# Minibinder design against an RNA polymerase sigma factor

The starting design is a 66-residue, two-helix minibinder against an RNA polymerase sigma factor from an Oscillospiraceae bacterium. All structures and binding outcomes here are computed predictions, not measurements.

Target: MVNNENLKHLIFRIQENDRQALSELYSEMKTSVYSLALVYTKSDFDAEDIMQNTFLRVWSAAPSFSGKNAKSWIMMIARNMSLDWIRSSKKRTDLDENIPSEDCFEKITASETVKALFKHLKEEEREIVLMYSQGFTHAEIAEITGRPRPTVIWKYNNALKKLKKISGGDNVD

Starting design: MRRLRREIMALAFVLQLLKLIASILSSGGSSPKSKDEYRKAKKELEKYEREYRRLAREEEEEEEEE

A model of the two together, with the target as the first chain:
């Protein structure tokens, strides 16, 4: 996981219109942002679109950056962009056929283990598990999601129980 | 390039989750299916990353001629 201090420096450079700093920030965070968007959209095409728009928003919102925990700030933007997409997708589904893939999780990966994981996890659990896998602390995840840290820990532990059943005790049927 | 980038990020997504699963289960063991999926995804990711780096290098060389 990238150092928060380095990301903070990059954001300050972005405030000075340094495009190289934006490029460096993108390189450091693109996988984390994309993966979060993928959990929400279940579409690799839409996740990439949200990822790109997230960094455009980072560029424009950099002057409002508080200077605290750059990783969390960027991921909060990504999460908000993903939620905005969900609301907009409702409208677009009514007016536009731009979701050609029906089985987004099946298209994301051939991994039966990852598909089974997502099938058994609630959306809250999916994002928490993902961010933990990316090296975020429970405190950072709490900040990103707006949930109390104890709630994040409890939800993570529930997700771990489900993971162990899927991977270790998978002969239930 | 865009599709290759998406494939790289999707594979990284899978690998991160499979690594987490393996880490959690190191106290209880991991499934053979999960290990095989990890191996296959890692091989594909390495292939796509090599291709992406090759294409990016070509792009940089073109820009340096300005």
């Amino acid at each position: 996981m990238v150092n928060n201090e380095n990301l903070k420096h990059l954001i300050f450079r972005i405030q000075e219109n340094d495009r190289q700093a934006l490029s460096e920030l993108y390189s450091e965070m693109k996988t984390s942002v994309y993966s979060l968007a993928l959990v929400y959209t279940k579409s690799d095409f839409d996740a990439e679109d949200i990822m790109q728009n997230t960094f455009l928003r980072v560029w424009s919102a950099a002057p409002s950056f508080s200077g605290k925990n750059a990783k969390s700030w960027i991921m909060m933007i990504a999460r908000n962009m993903s939620l905005d997409w969900i609301r907009s997708s409702k409208k677009r589904t009514d007016l536009d056929e731009n979701i050609p893939s029906e089985d987004c999780f099946e298209k994301i990966t051939a991994s039966e283990t990852v598909k089974a994981l997502f099938k058994h996890l609630k959306e809250e659990e999916r994002e928490i598990v993902l961010m933990y896998s990316q090296g975020f602390t429970h405190a950072e995840i709490a900040e990103i999601t707006g949930r109390p840290r104890p709630t994040v820990i409890w939800k993570y532990n529930n997700a771990l129980k489900k993971l162990k059943k899927i991977s270790g005790g998978d002969n239930v049927d | 390039m865009r599709r290759l980038r998406r494939e790289i990020m999707a594979l990284a997504f899978v690998l991160q989750l499979l690594k987490l699963i393996a880490s959690i289960l190191s106290s209880g063991g991991s499934s053979p299916k999960s290990k095989d999926e990890y191996r296959k995804a890692k091989k594909e990711l390495e292939k796509y990353e090599r291709e992406y780096r090759r294409l990016a290098r070509e792009e940089e060389e073109e820009e340096e001629e300005e």

Binder helix 1 makes most of the contacts. Near its start, R5 and R6 form salt bridges with target E48, and M9 lies against target Y34 and M51. In the middle, F13 and L17 meet a hydrophobic patch around target F118 and L130. Farther along, I21, I24 and L25 reach the target helix bearing L163 and S167. From helix 2, E37 hydrogen-bonds to target S111–T113.

Swaps always refer to binder positions. Each mutant is built from, and compared with, the best design so far.

## The hydrophobic face of helix 1

I24V/E60D shortens I24, which touches target L160, L163 and K164, and E60, which has no stable target contact. The predicted gain is large, and both swaps are kept. V24 has the same neighbours, while binder K33, E37 and E44 gain contacts with target G168, S167 and S111, respectively. Binder R5 loses its hydrogen bond to target Y26. A smaller residue at 24 may let helix 2 settle differently, but neither swap is tested alone.

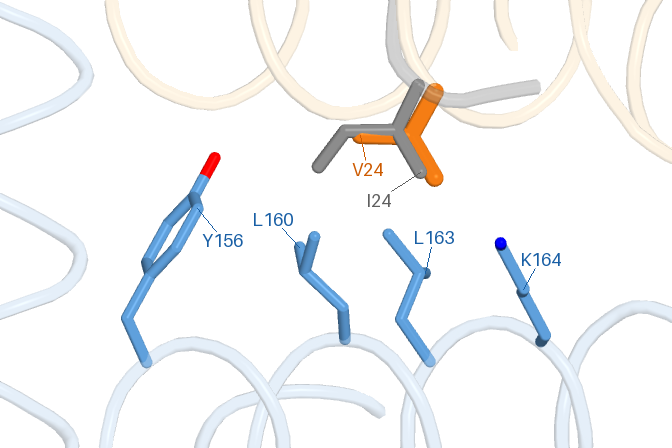
I24V beside target L160, L163 and K164, with the old side chain gray, the new one orange and target residues blue. The close-ups each come from a single predicted structure, whose polar contacts are dashed; the description keeps to bonds found in a majority of the models.

L17A replaces the leucine lying against target V114, F118 and L130. The modelled interface deteriorates sharply. Of these, alanine reaches only V114, probably leaving a gap in the hydrophobic patch.

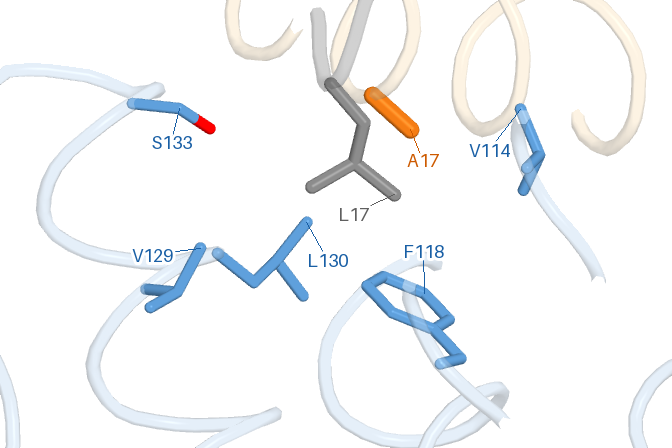
L17A with target V114, F118 and L130.

A12V enlarges an alanine that only grazes target T31. The mutant ranks higher and becomes the best design so far. Valine rests against target T31, and binder Q16 picks up target Q134. The added nonpolar surface plausibly improves the local fit.

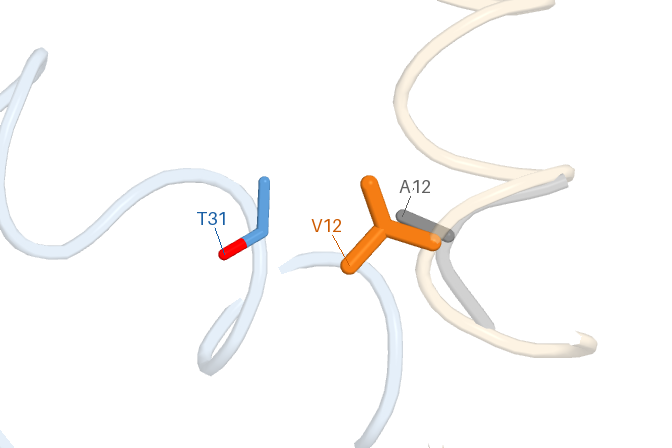
A12V next to target T31.

V14N/Q16P changes V14, in faint contact with target T109, S111 and V114, and Q16, which touches target S133 and Q134. The result is a predicted loss. N14 hydrogen-bonds to the target backbone at T109 and S111, and P16 retains its neighbours, but binder R6 loses its salt bridge to target E48 and binder M9 leaves target M51. Proline lacks a backbone NH and may distort the helix, though its effect is not isolated.

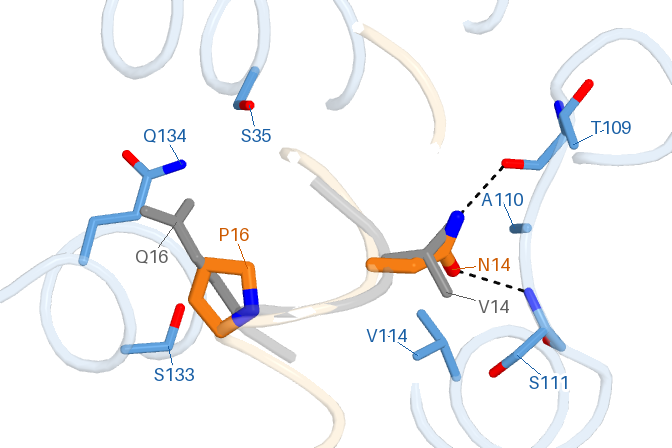
V14N/Q16P with target T109, A110, S111, S133 and Q134.

V14N/Q16P/L17I combines that pair with a swap of the leucine touching target V114, F118 and L130. It ranks lower than the best design so far. I17 keeps those contacts, N14 bonds to the backbone of target S111, and binder E59 gains a salt bridge to target K30. The contacts offer no clear explanation, though the proline is again a possible cause.

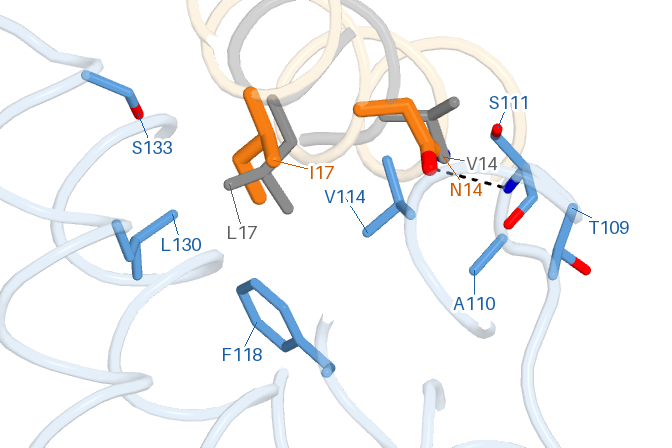
L17I and V14N near target A110, S111, V114, F118 and L130.

## Helix 2 and the ends of helix 1

R2Y/V24Y/E44S alters R2, which brushes target E48, V24, which sits against target L160, L163 and K164, and E44, which hydrogen-bonds to target S111–T113. The predicted loss is large. The binder cannot be placed reliably, so its new contacts are unknown. Tyrosine may crowd position 24, and serine may be too short to replace glutamate's bonds.

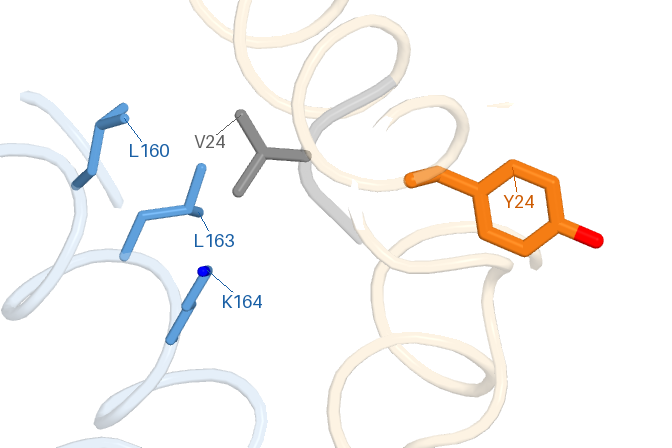
V24Y overlaid on the earlier pose, with target L160, L163 and K164.

In M9L/Y48I, the outgoing methionine touches target K30, Y34 and M51, and the tyrosine hydrogen-bonds to the backbone of target S111. This mutant ranks far lower, with no dependable binding geometry. Isoleucine's side chain cannot make that hydrogen bond, but this comparison alone does not separate the swaps.

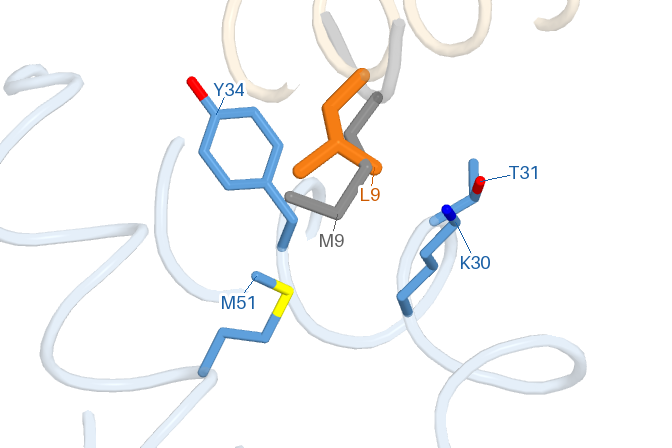
M9L with target K30, T31, Y34 and M51.

## The central patch and the acidic edge

F13V/V14T/L20S replaces F13, nestled among target S35, L38, V39, F118 and L130, together with V14, near target T109, and L20, on target S133. The modelled interaction gets much weaker. V13 retains only target S35, while S20 still touches target S133 and T14 hydrogen-bonds to target T109. Losing the ring's broad hydrophobic contact is a likely cause, although the other swaps may contribute.

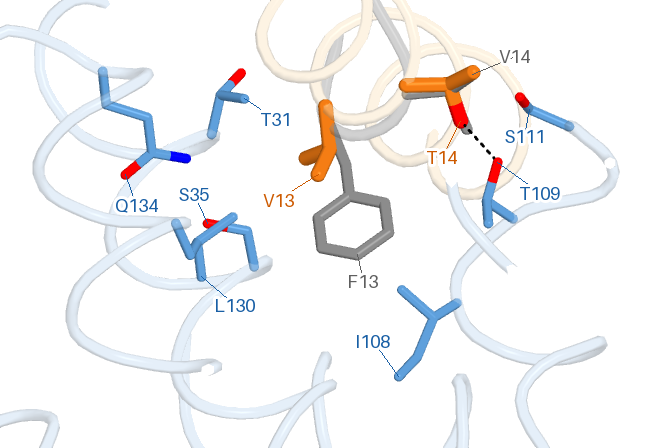
F13V and V14T with target S35, T109 and L130.

R6Y removes an arginine that lies against target F45 and forms salt bridges with target D44 and E48. A large predicted loss follows. Tyrosine touches target Y34 and E48 but carries no charge, which suggests that this acidic edge needs a positive partner.

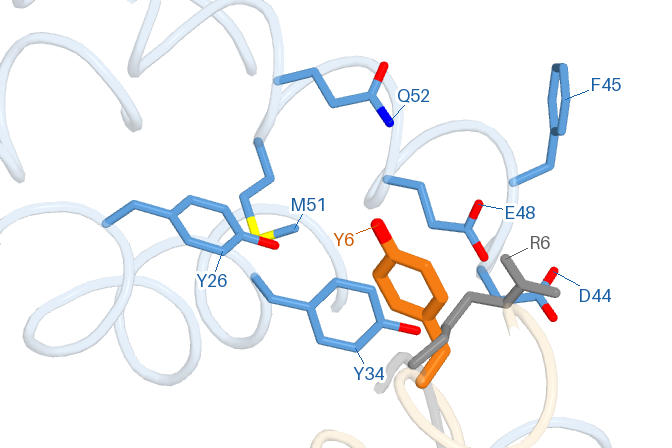
R6Y among target Y34, D44, F45 and E48.

V12T exchanges a methyl for a hydroxyl on the valine touching target T31. The modelled interface deteriorates greatly. Threonine keeps that contact, but binder Q16, E37 and E44 lose interactions with target Q134, S167 and S111. The hydroxyl may be costly to shield from water, or may shift how the binder sits.

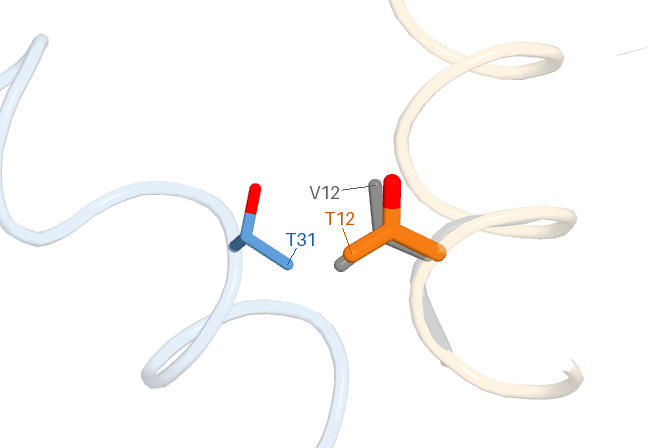
V12T beside target T31.

L17I/S34I reshapes the leucine on target V114, F118 and L130 and replaces a serine that skims target S167. The modelled interaction gets weaker. I17 loses target L130, binder F13 trades target L38 and V39 for F105, and I34 makes only glancing contact. Isoleucine may fit less well, but it keeps target L130 in the earlier combination, so the cause is uncertain.

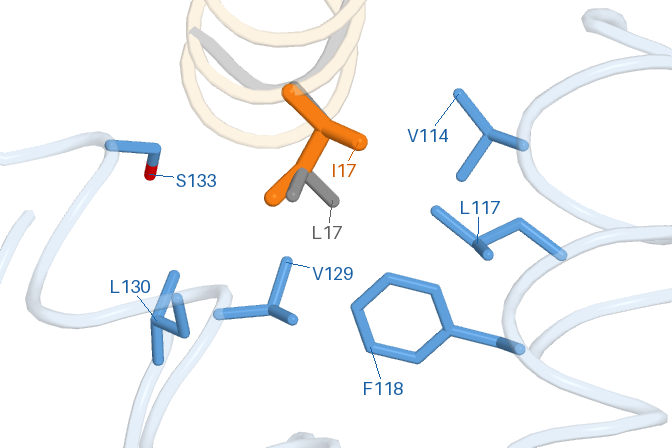
L17I with target V114, F118 and L130.

V12A/V14T/S34V changes the valine on target T31, along with residues that lightly touch target T109 and S167. The ranking is about unchanged, and the swaps are not kept. A12 hardly reaches target T31, while T14 hydrogen-bonds to target T109 and binder L25 gains target K164 and S167. Gains and losses may cancel.

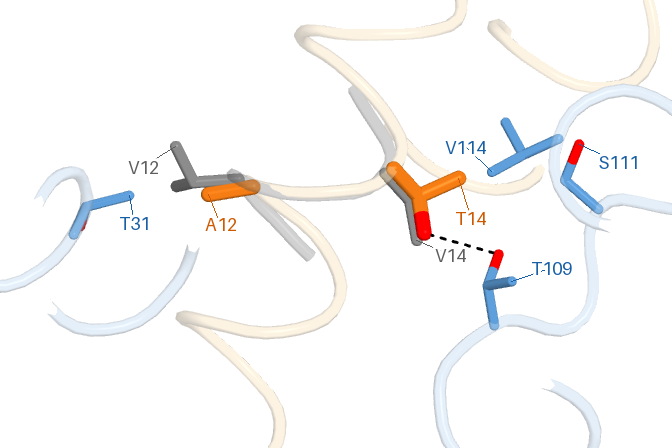
V14T and V12A with target T31, T109, S111 and V114.

L17K puts lysine where leucine contacts target V114, F118 and L130. The mutant ranks far lower and has no trustworthy pose. Burying a charge among these nonpolar residues is probably too costly.

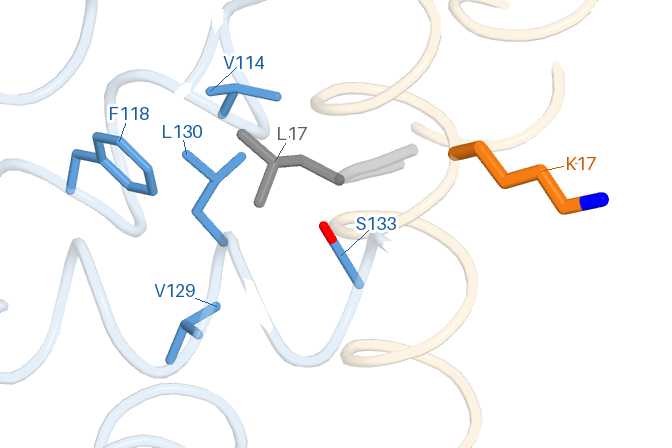
L17K overlaid on the earlier pose, with target V114, F118 and L130.

R6Y/A10F/L18N replaces the arginine paired with target D44 and E48, an alanine grazing target Y34, and a leucine on target T113 and V114. The predicted loss is large, and the binder's placement is unresolved. R6Y is already damaging alone; extra bulk at 10 and polarity at 18 may add to the cost.

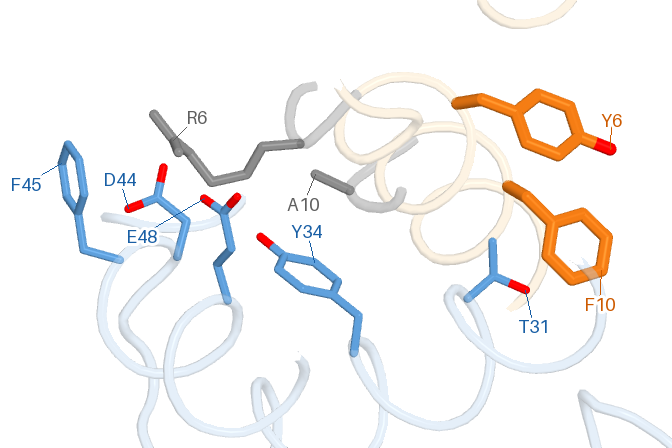
R6Y and A10F overlaid on the earlier pose, with target Y34, D44, F45 and E48.

## The tail and the interface rim

E66Q neutralizes the binder's C-terminal side chain, which has no persistent target contact. The prediction is essentially level, and E66 stays. Glutamine makes no stable contact either, consistent with a position outside the interface.

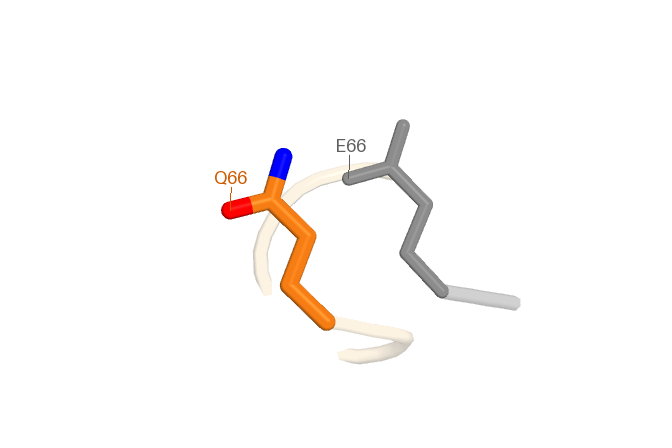
E66Q with the old binder overlaid on the new pose and no target residue close enough to draw.

M9L/A10G/E37A changes M9, on target K30, Y34 and M51, A10, just brushing target Y34, and E37, on target S167. The modelled interface improves, and all three swaps carry forward. L9 keeps methionine's partners and adds target T31, while G10 and A37 touch what their predecessors did. Leucine may fit better, but no single swap can be credited. Its tolerance here does point to Y48I as the likelier problem in M9L/Y48I.

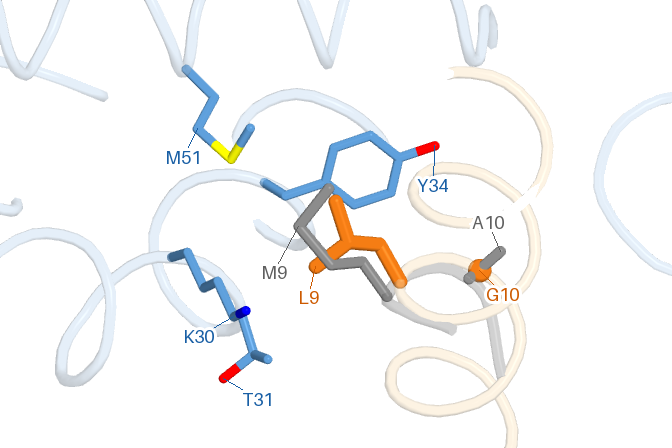
M9L and A10G with target K30, T31, Y34 and M51.

V12G/L25Y removes the side chain on target T31 and enlarges the one on target S167. It ranks about the same and is not adopted. Y25 adds packing and a backbone hydrogen bond at target L163, while G12 scarcely meets target T31, binder L9 loses it, and binder V24 leaves target L160. New contacts may offset the lost ones.

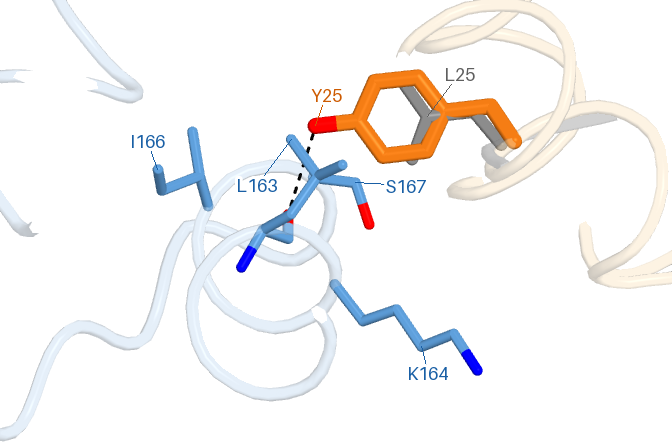
L25Y beside target L163, K164, I166 and S167.

## The whole interface

The best design overall is M9L/A10G/A12V/I24V/E37A/E60D. It ranks far higher than the start, and its interface is predicted with confidence.

Final design: MRRLRREILGLVFVLQLLKLIASVLSSGGSSPKSKDAYRKAKKELEKYEREYRRLAREEDEEEEEE

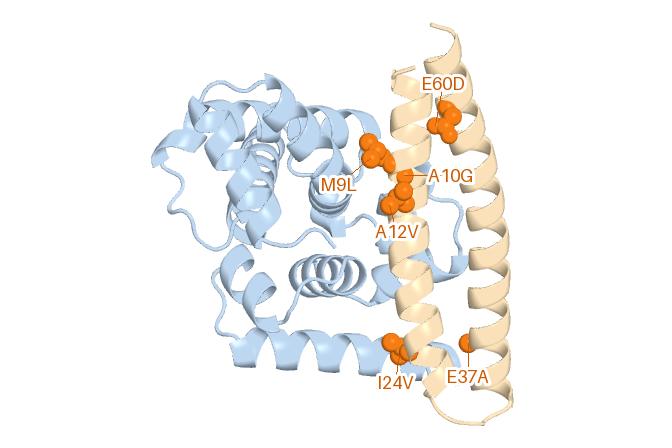
The final complex, with the target pale blue, the binder pale orange and side chains that differ from the start as orange spheres.

The predictions favor a helix with a hydrophobic middle and a positively charged end. Single swaps give the clearest evidence: leucine at binder position 17 for target V114, F118 and L130, arginine at 6 for target D44 and E48, and valine at 12 for target T31. Smaller residues at 12 are tolerated alongside other swaps.

Combined swaps give more tentative support to phenylalanine at 13, leucine or methionine at 9, and a compact valine at 24. Binder L18 and I21 extend the nonpolar face, while E44 and Y48 on helix 2 supply hydrogen bonds to target S111–T113.

The predictions disfavor alanine or lysine at 17, threonine at 12, and trading the charge at 6 for an aromatic ring. Proline at 16, a small residue at 13, tyrosine at 24 and removal of the hydrogen-bonding residues E44 or Y48 also look best avoided, although each appears only in combination.